The binder covered a patch of helices and adjoining loops on the HigA family addiction module antidote protein from an unclassified Methylobacterium. This surface combined aromatic and aliphatic side chains with acidic residues and exposed loop backbone.

Target sequence: MSGDPLLSGLAPMHPGEWLREMILPAIGLAKAEIARRLGVSRQTLYDLIAERQPVTPAMALRLGKLFGNEAEFWLDLQQAYDLRLLEAQMAEELAGIVTLKAA

Starting minibinder, 91 residues: MSESESSSEDEEELVQEIIDLMEELVELNEELEKALSSSSDDEDEDEEIEQLRRMSFALLSQAESLLFRMDPPDRPVLLRLFYYYFKARRR

This is the structural model for those sequences.
Amino acid sequence: MSGDPLLSGLAPMHPGEWLREMILPAIGLAKAEIARRLGVSRQTLYDLIAERQPVTPAMALRLGKLFGNEAEFWLDLQQAYDLRLLEAQMAEELAGIVTLKAA
Amino acid sequence: MSESESSSEDEEELVQEIIDLMEELVELNEELEKALSSSSDDEDEDEEIEQLRRMSFALLSQAESLLFRMDPPDRPVLLRLFYYYFKARRR
């Protein structure tokens, strides 16, 4: 059950962190070879694993095809990361929006 | 209509399956690190390393697939927890 406050307080990770820290070490291929198989430039891959750029839908499709997971896996990670970051950045702005209530 | 009680028990089973896969992954990573730290040039060691990498990747893929069966708000949080658990055990 995900009702534990400690569990709900953990930051979601950038998809580049998961790729860099969990997937690439399990595969053992050089980053240049991964970029070649993905059909992207080495710089594009480096920017992703350094968390300098987001996973786009096009990149999510490439990653899903190469690694055999769902493109939505990558997009869900990116969305959770973006939402968590923006919620912190937009806290006062969002506090000014009043939720509509049902009658 | 909403039958949340049954859904909650199903998610507990999924979390346990993911935890079990994570424990297997930690064990495989320990074996992989031992094989990689060997000074042997034996080709049987190279085949073992490749097999351990394939098994590790397969377990990661299975965990990712099970996470997609979780409710969407829980997926990124659980992935981060399992990542931290895995990194802590590697140290």

At the start, binder helix 2 lay across target Trp18, Met22, Ile27 and Phe73, while helix 3 reached the target loop from Leu10 to Met13. All structures and binding effects here were computed, and experiments might show otherwise. Each trial mutated the reference, meaning the best binder so far.

## Trial 1: positions 53, 76 and 83

Histidine went in place of Arg53, asparagine in place of Pro76 and lysine in place of Tyr83. Arg53 had hydrogen-bonded to the target's Pro25 backbone, Pro76 had touched its Ala80, and Tyr83 had covered its Met13, Glu17, Trp18, Glu21 and Met22.

Predicted affinity rose, and this became the reference. His53 bonded to the target backbone at Ala26, Asn76 did so at Ala11 and Met13, and Lys83 formed a salt bridge with target Glu17. Better polar pairing may have helped, though no mutation was isolated.

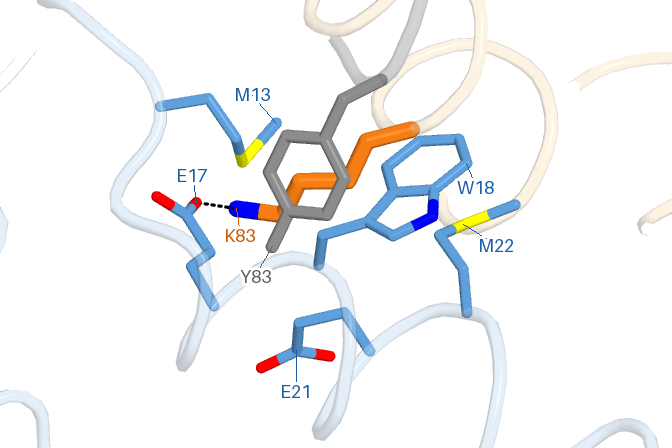
Lysine (orange, new) in place of Tyr83 (gray, old), with target Glu17, Trp18 and Glu21 in blue. The close-ups each come from a single predicted structure, whose polar contacts are dashed; the discussion ignores those that don't recur across predictions.

## Trial 2: positions 56, 75 and 86

This trial put alanine in place of Ser56, tryptophan in place of Arg75 and glutamine in place of Phe86, which had met target Ala26, Asp76 and Met22, respectively. The modelled interface deteriorated sharply, and the binder could not be placed reliably. Losing the salt bridge to target Asp76 plausibly contributed.

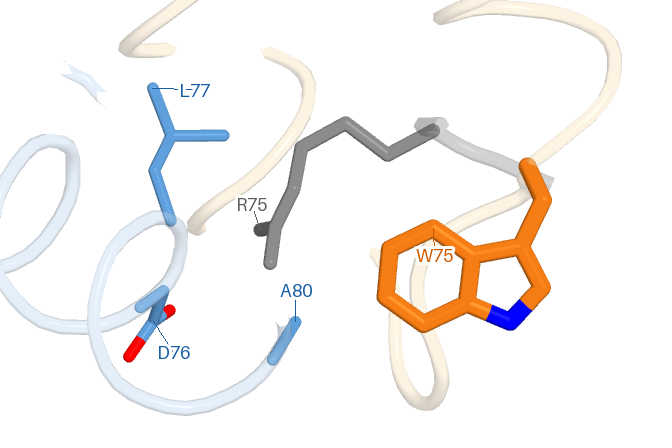
Tryptophan in place of Arg75, overlaid on the earlier pose near target Asp76.

## Trial 3: positions 25, 57 and 68

The mutations were lysine in place of Leu25, leucine in place of Phe57 and serine in place of Phe68. Leu25 had grazed target Met22, while the rings had rested against target Ile27 and Phe73, respectively. Predicted affinity fell steeply, leaving the binding geometry uncertain. Removing both rings probably stripped helix 2 of useful packing.

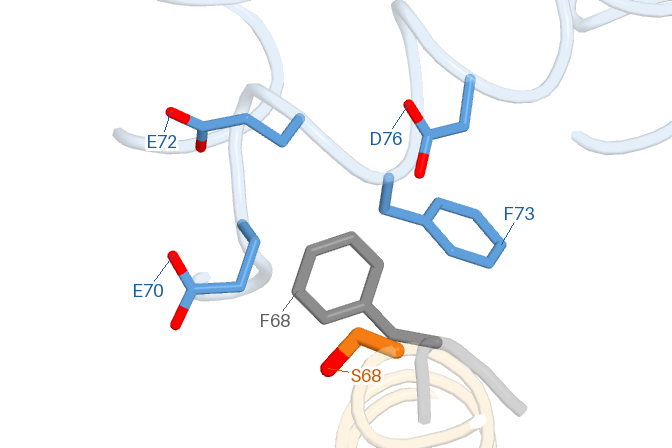
Serine in place of Phe68, overlaid on the earlier pose near target Glu70, Glu72 and Phe73.

## Trial 4: positions 25 and 83

Valine in place of Leu25 altered a marginal contact with target Met22, and asparagine in place of Lys83 altered the partner of target Glu17. The variant was expected to be a much weaker binder. No dependable complex emerged, but short, neutral asparagine could not have kept the salt bridge.

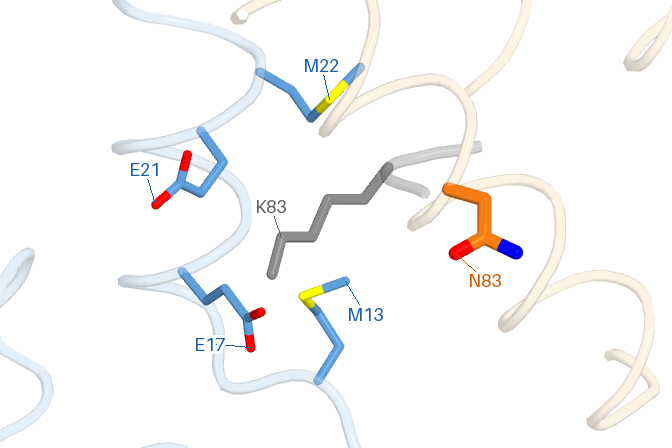
Asparagine in place of Lys83, overlaid on the earlier pose near target Glu17 and Glu21.

## Trial 5: positions 60, 79 and 83

Phenylalanine went in place of Leu60, isoleucine in place of Leu79 and arginine in place of Lys83. Both leucines had touched target Trp18, and the lysine had paired with target Glu17. Predicted affinity fell greatly, with no clear docking arrangement. Since charge was preserved, side-chain shape seemed the likelier problem.

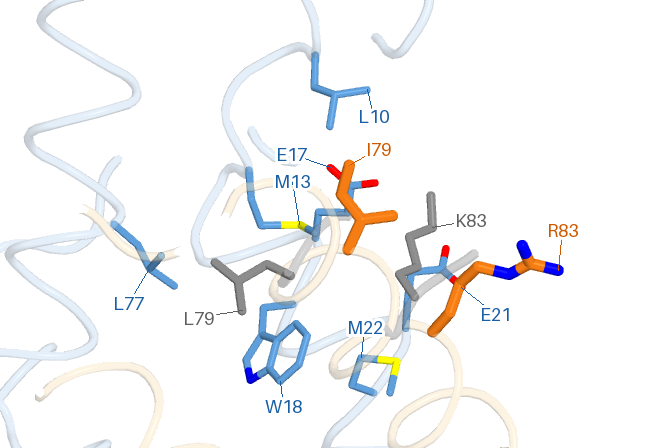
Arginine in place of Lys83 and isoleucine in place of Leu79, overlaid on the earlier pose near target Glu17 and Trp18.

## Trial 6: positions 56 and 73

This trial put methionine in place of Ser56, which touched target Ala26, and alanine in place of Pro73, which had no lasting partner. The modelled interface improved, and both mutations were carried forward. Met56 still lay against target Ala26, while Ala73 brushed target Leu7. More nonpolar surface or a steadier helix 3 could explain the gain.

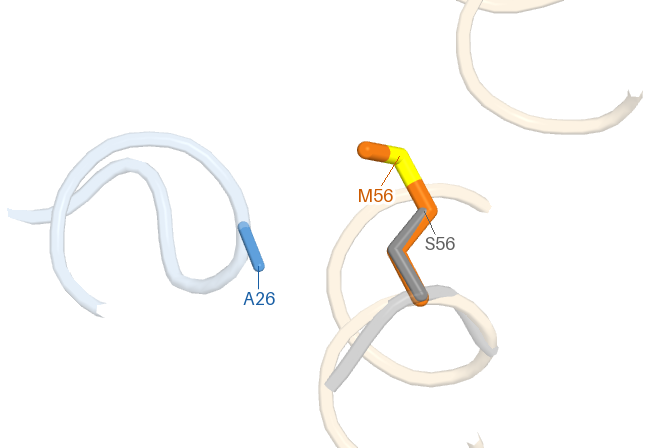
Methionine in place of Ser56, beside target Ala26.

## Trial 7: positions 60, 75 and 86

The variant had tyrosine in place of Leu60, lysine in place of Arg75 and tryptophan in place of Phe86. Leu60 and Phe86 had both contacted target Met22, and Arg75 had paired with target Asp76. A far weaker binder was expected, and its placement was unresolved. The larger rings may have crowded the hydrophobic patch.

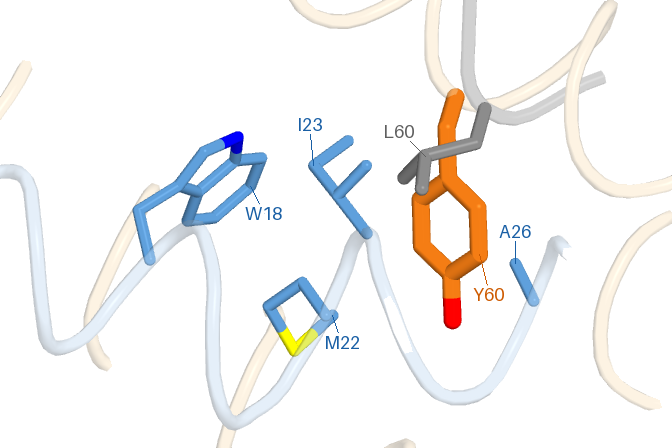
Tyrosine in place of Leu60, near target Trp18, Met22 and Ile23.

## Trial 8: positions 57, 77 and 83

Glutamate went in place of Phe57, proline in place of Val77 and arginine in place of Lys83, whose target partners had included Ile27, Leu10 and Glu17, respectively. The modelled interface deteriorated severely, yielding no trustworthy structure. A charge against nonpolar residues and a proline within helix 3 were both plausible causes.

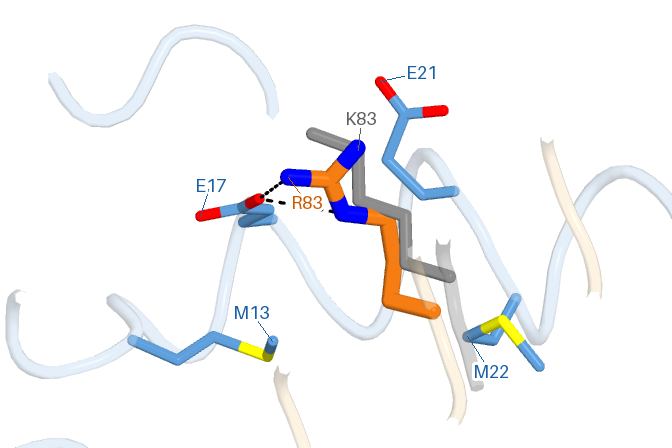
Arginine in place of Lys83, near target Glu17 and Glu21.

## Trial 9: positions 77 and 82

Threonine in place of Val77 came with aspartate in place of Phe82. The valine had touched target Leu10, and the ring target Trp18 and Met22. Predicted affinity fell. Neither new residue held a contact, suggesting that polar groups suited this greasy surface poorly.

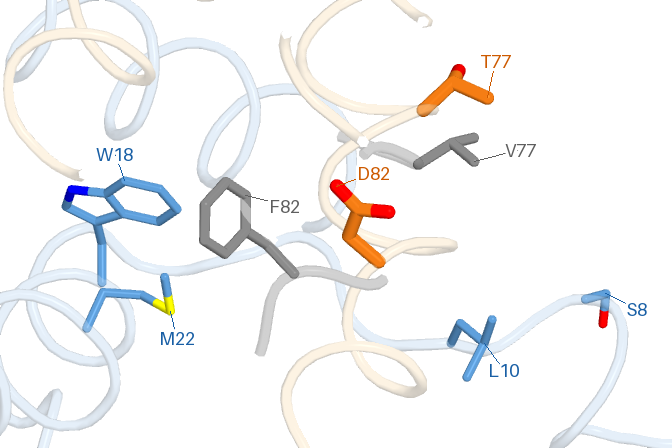
Threonine in place of Val77 and aspartate in place of Phe82, with target Leu10, Trp18 and Met22.

## Trial 10: positions 11, 80 and 86

The mutations were arginine in place of Glu11, threonine in place of Arg80 and leucine in place of Phe86. Glu11 had no regular partner, Arg80 had bonded to target Glu17 and the target's Ala11 and Pro12 backbone, and Phe86 had touched target Met22 and Pro25.

This design was expected to be a stronger binder and became the reference. Thr80 nestled against target Leu7 and Leu10, Leu86 grazed target Met22, and Arg11 stayed unengaged. Binder Met22 now reached target Trp18, although binder His53 and Asn76 lost bonds to the target backbone. Smaller side chains may have let the helices settle better.

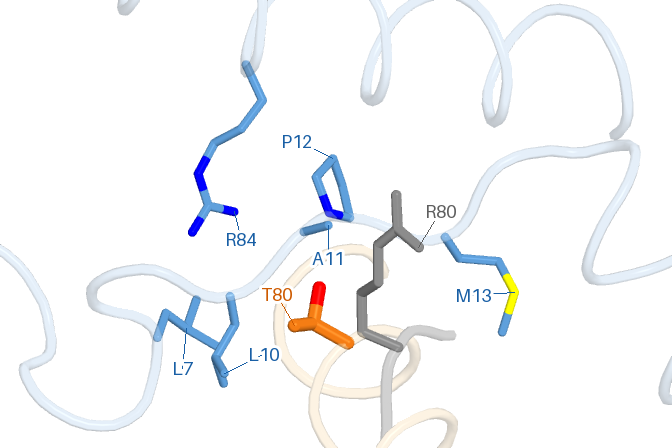
Threonine in place of Arg80 near target Leu7 and Leu10, with the old binder overlaid on the new pose.

## Trial 11: positions 77, 79 and 80

Tyrosine went in place of both Val77 and Thr80, neighbours of target Leu7, and alanine in place of Leu79, a neighbour of target Trp18. The modelled interface deteriorated. Ala79 still touched target Trp18 and Tyr80 bonded to the target's Ala11 backbone, but Tyr77 found no partner. Lost packing on the target leucines may have outweighed the new bonding.

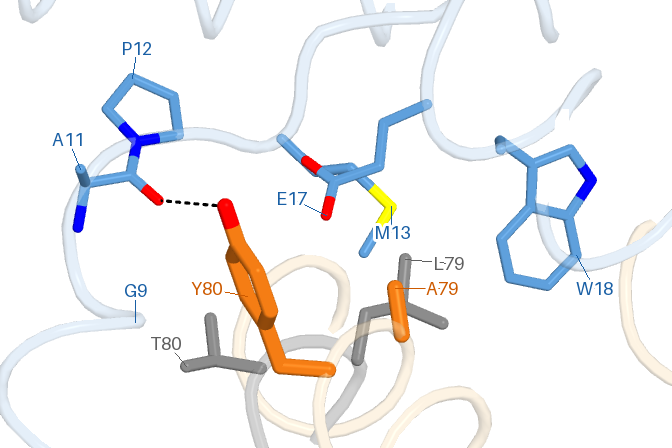
Tyrosine in place of Thr80 and alanine in place of Leu79 near target Ala11 and Trp18, with the old binder overlaid on the new pose.

## Trial 12: positions 22, 56 and 64

The binder received leucine in place of Met22, histidine in place of Met56 and phenylalanine in place of Glu64. The methionines had touched target Trp18 and Ala26, respectively, and Glu64 had hydrogen-bonded to target Trp18 and Asn69. Predicted affinity fell sharply, with no credible placement. Phenylalanine's inability to accept those bonds was one likely factor.

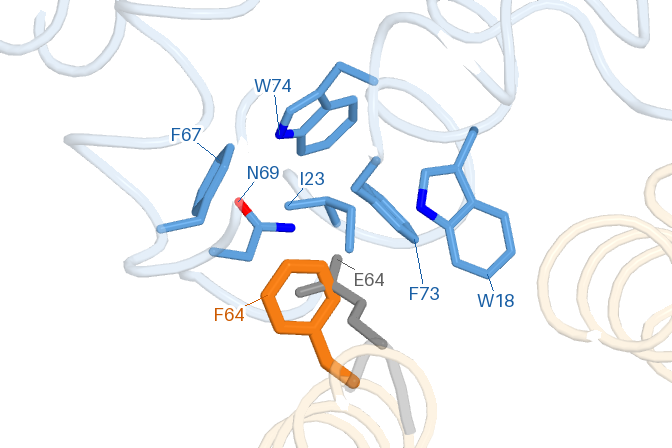
Phenylalanine in place of Glu64, near target Trp18, Asn69 and Phe73.

## Trial 13: positions 67, 75 and 84

This trial put glutamine in place of Leu67, serine in place of Arg75 and aspartate in place of Tyr84, which had met target Trp18, Asp76 and Leu10, respectively. The result was expected to bind far more weakly. Its geometry was uncertain, but it probably sacrificed both nonpolar packing and charge pairing.

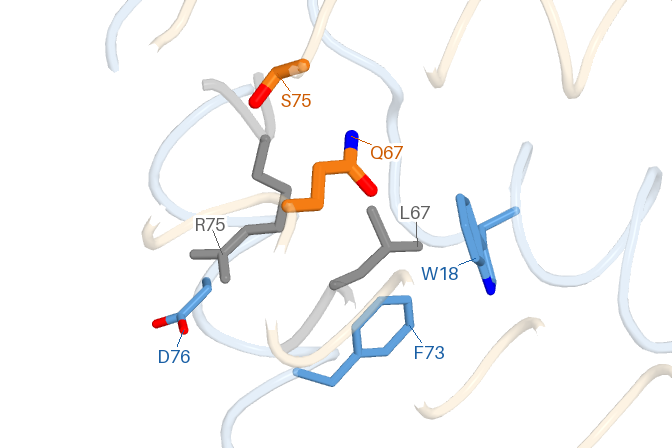
Glutamine in place of Leu67 and serine in place of Arg75, near target Trp18 and Asp76.

## Trial 14: positions 67, 68 and 77

Alanine went in place of Leu67 and Val77, which had touched target Trp18 and Leu7, respectively, and tyrosine in place of Phe68, beside target Phe73. The modelled interface deteriorated greatly. Tyr68 kept the old ring's partners while neither alanine engaged the target, pointing to lost aliphatic packing as a likely cause.

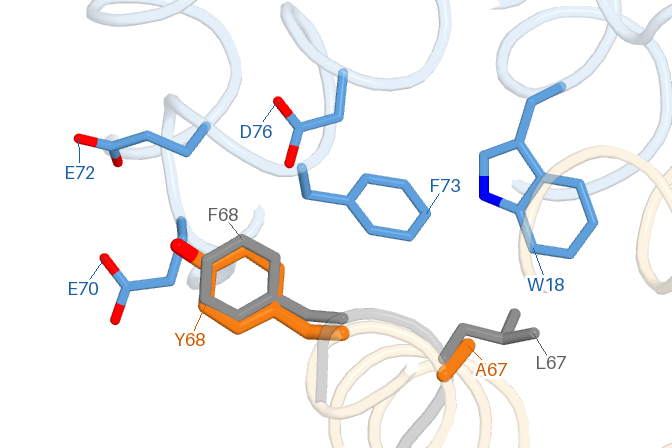
Tyrosine in place of Phe68 and alanine in place of Leu67, near target Trp18 and Phe73.

## Trial 15: positions 67, 75 and 84

Lysine in place of Leu67, tyrosine in place of Arg75 and tryptophan in place of Tyr84 changed the residues facing target Trp18, Asp76 and Leu10. Predicted affinity fell steeply, and no convincing complex formed. As in trial 13, a polar residue at 67 and the loss of arginine's charge may both have hurt.

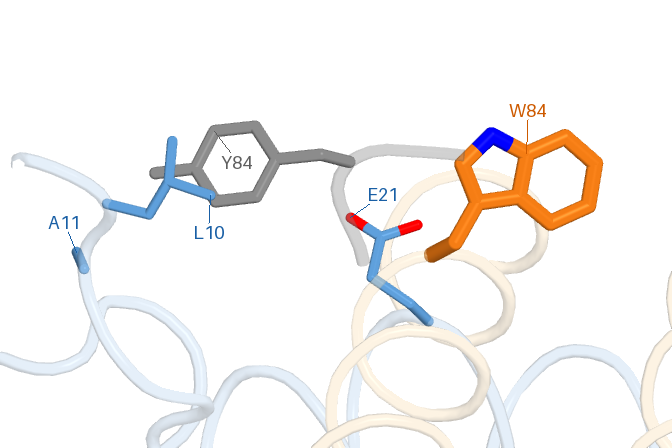
Tryptophan in place of Tyr84, overlaid on the earlier pose near target Leu10 and Ala11.

## Trial 16: positions 57, 67 and 68

The variant carried methionine in place of Phe57, histidine in place of Leu67 and tyrosine in place of Phe68, whose target partners had included Phe67, Trp18 and Phe73, respectively. It was expected to be a much weaker binder. Tyr68 gained a bond to the target's Phe73 backbone, but Met57 missed target Phe67, and binder positions 22, 60 and 67 lost target Trp18. That disrupted aromatic packing probably mattered more.

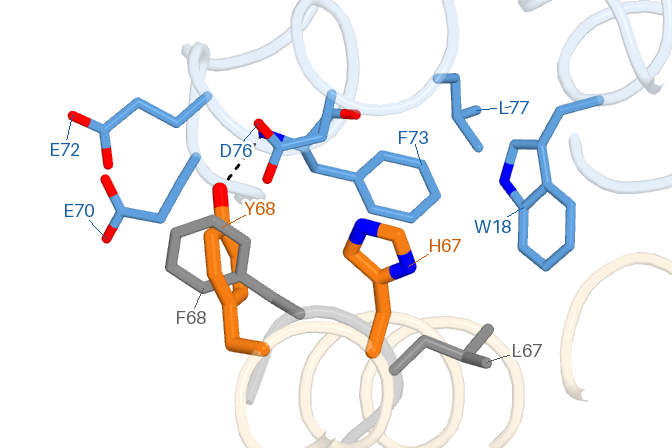
Tyrosine in place of Phe68 and histidine in place of Leu67, near target Trp18 and Phe73.

## Trial 17: positions 64 and 90

Glutamine went in place of Glu64, the partner of target Trp18 and Asn69, and valine in place of Arg90, which had a salt bridge with target Glu21. Predicted affinity fell. Gln64 kept the hydrogen bond to target Trp18 but not Asn69, and Val90 lost touch with the target. Either loss could have been responsible.

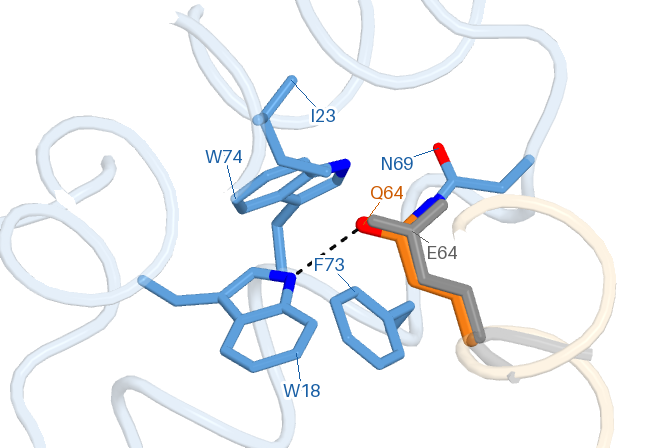
Glutamine in place of Glu64, near target Trp18 and Asn69.

## Trial 18: positions 41, 64 and 84

The mutations were threonine in place of Asp41, an unengaged loop residue, methionine in place of Glu64 and aspartate in place of Tyr84. Glu64 had bonded to target Trp18 and Asn69, and Tyr84 to the target's Ala11 backbone. The modelled interface deteriorated badly, and the binder shifted. Met64 packed among the target's aromatics without hydrogen bonds, while Thr41 and Asp84 held no contacts. The lost bonds may have helped align the helices.

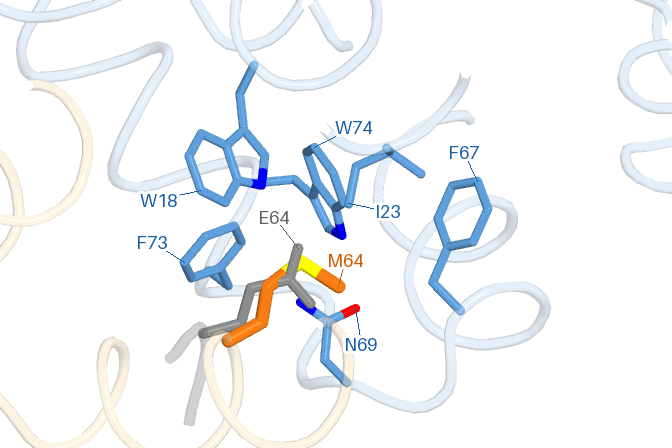
Methionine in place of Glu64, near target Trp18, Phe73 and Trp74.

## Trial 19: positions 80 and 90

Tyrosine in place of Thr80 accompanied leucine in place of Arg90. The threonine had touched target Leu7 and Leu10, and the arginine target Glu21. A weaker binder was expected. Tyr80 again traded the leucines for the target's Ala11 backbone and Met13, and Leu90 found no partner. The new bonding apparently did not repay the lost packing and salt bridge.

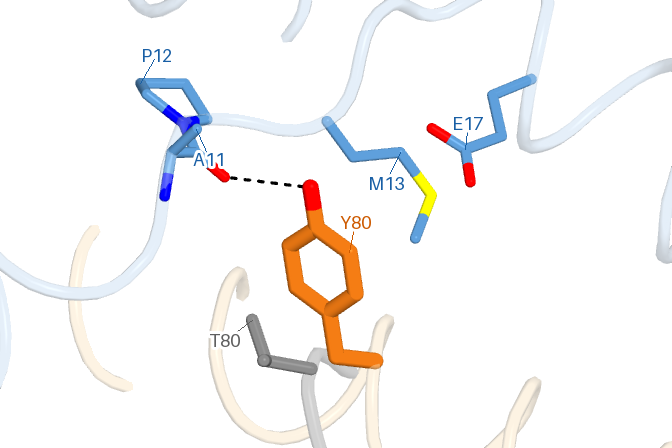
Tyrosine in place of Thr80 near target Ala11 and Met13, with the old binder overlaid on the new pose.

## The final design

The best design came from trial 10, with predicted affinity far above the start and a confidently modelled interface. It carried His53, Asn76 and Lys83 from trial 1, Met56 and Ala73 from trial 6, and Arg11, Thr80 and Leu86 from trial 10.

Final sequence: MSESESSSEDREELVQEIIDLMEELVELNEELEKALSSSSDDEDEDEEIEQLHRMMFALLSQAESLLFRMDPADRNVLLTLFKYYLKARRR

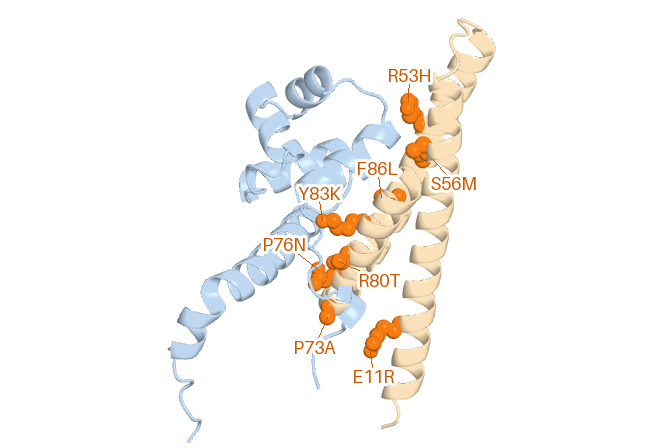
The final complex, with the target pale blue, the binder pale orange and side chains changed from the start as orange spheres.

## What this target wanted

The predictions favored medium-sized nonpolar side chains around target Trp18, supplied by binder Met22, Leu60, Leu67 and Leu79. Binder Phe57, Phe68 and Phe82 extended this packing to target Ile27, Phe73 and Met22, respectively, and binder His53 and Met56 covered target Ala26. Beside target Leu7 and Leu10, the preferred binder had compact Val77 and Thr80 along with Tyr84.

The favored polar residues had specific partners: binder Glu64 accepted hydrogen bonds from target Trp18 and Asn69, while binder Arg75, Lys83 and Arg90 paired with target Asp76, Glu17 and Glu21.

Because mutations always came in groups, preferences at single positions remained inferences. Within that limit, the predictions argued against large rings at binder positions 60 and 80, small or polar replacements for Leu67, acidic residues at 57, 82 or 84, and removing the charges at 64, 75, 83 or 90.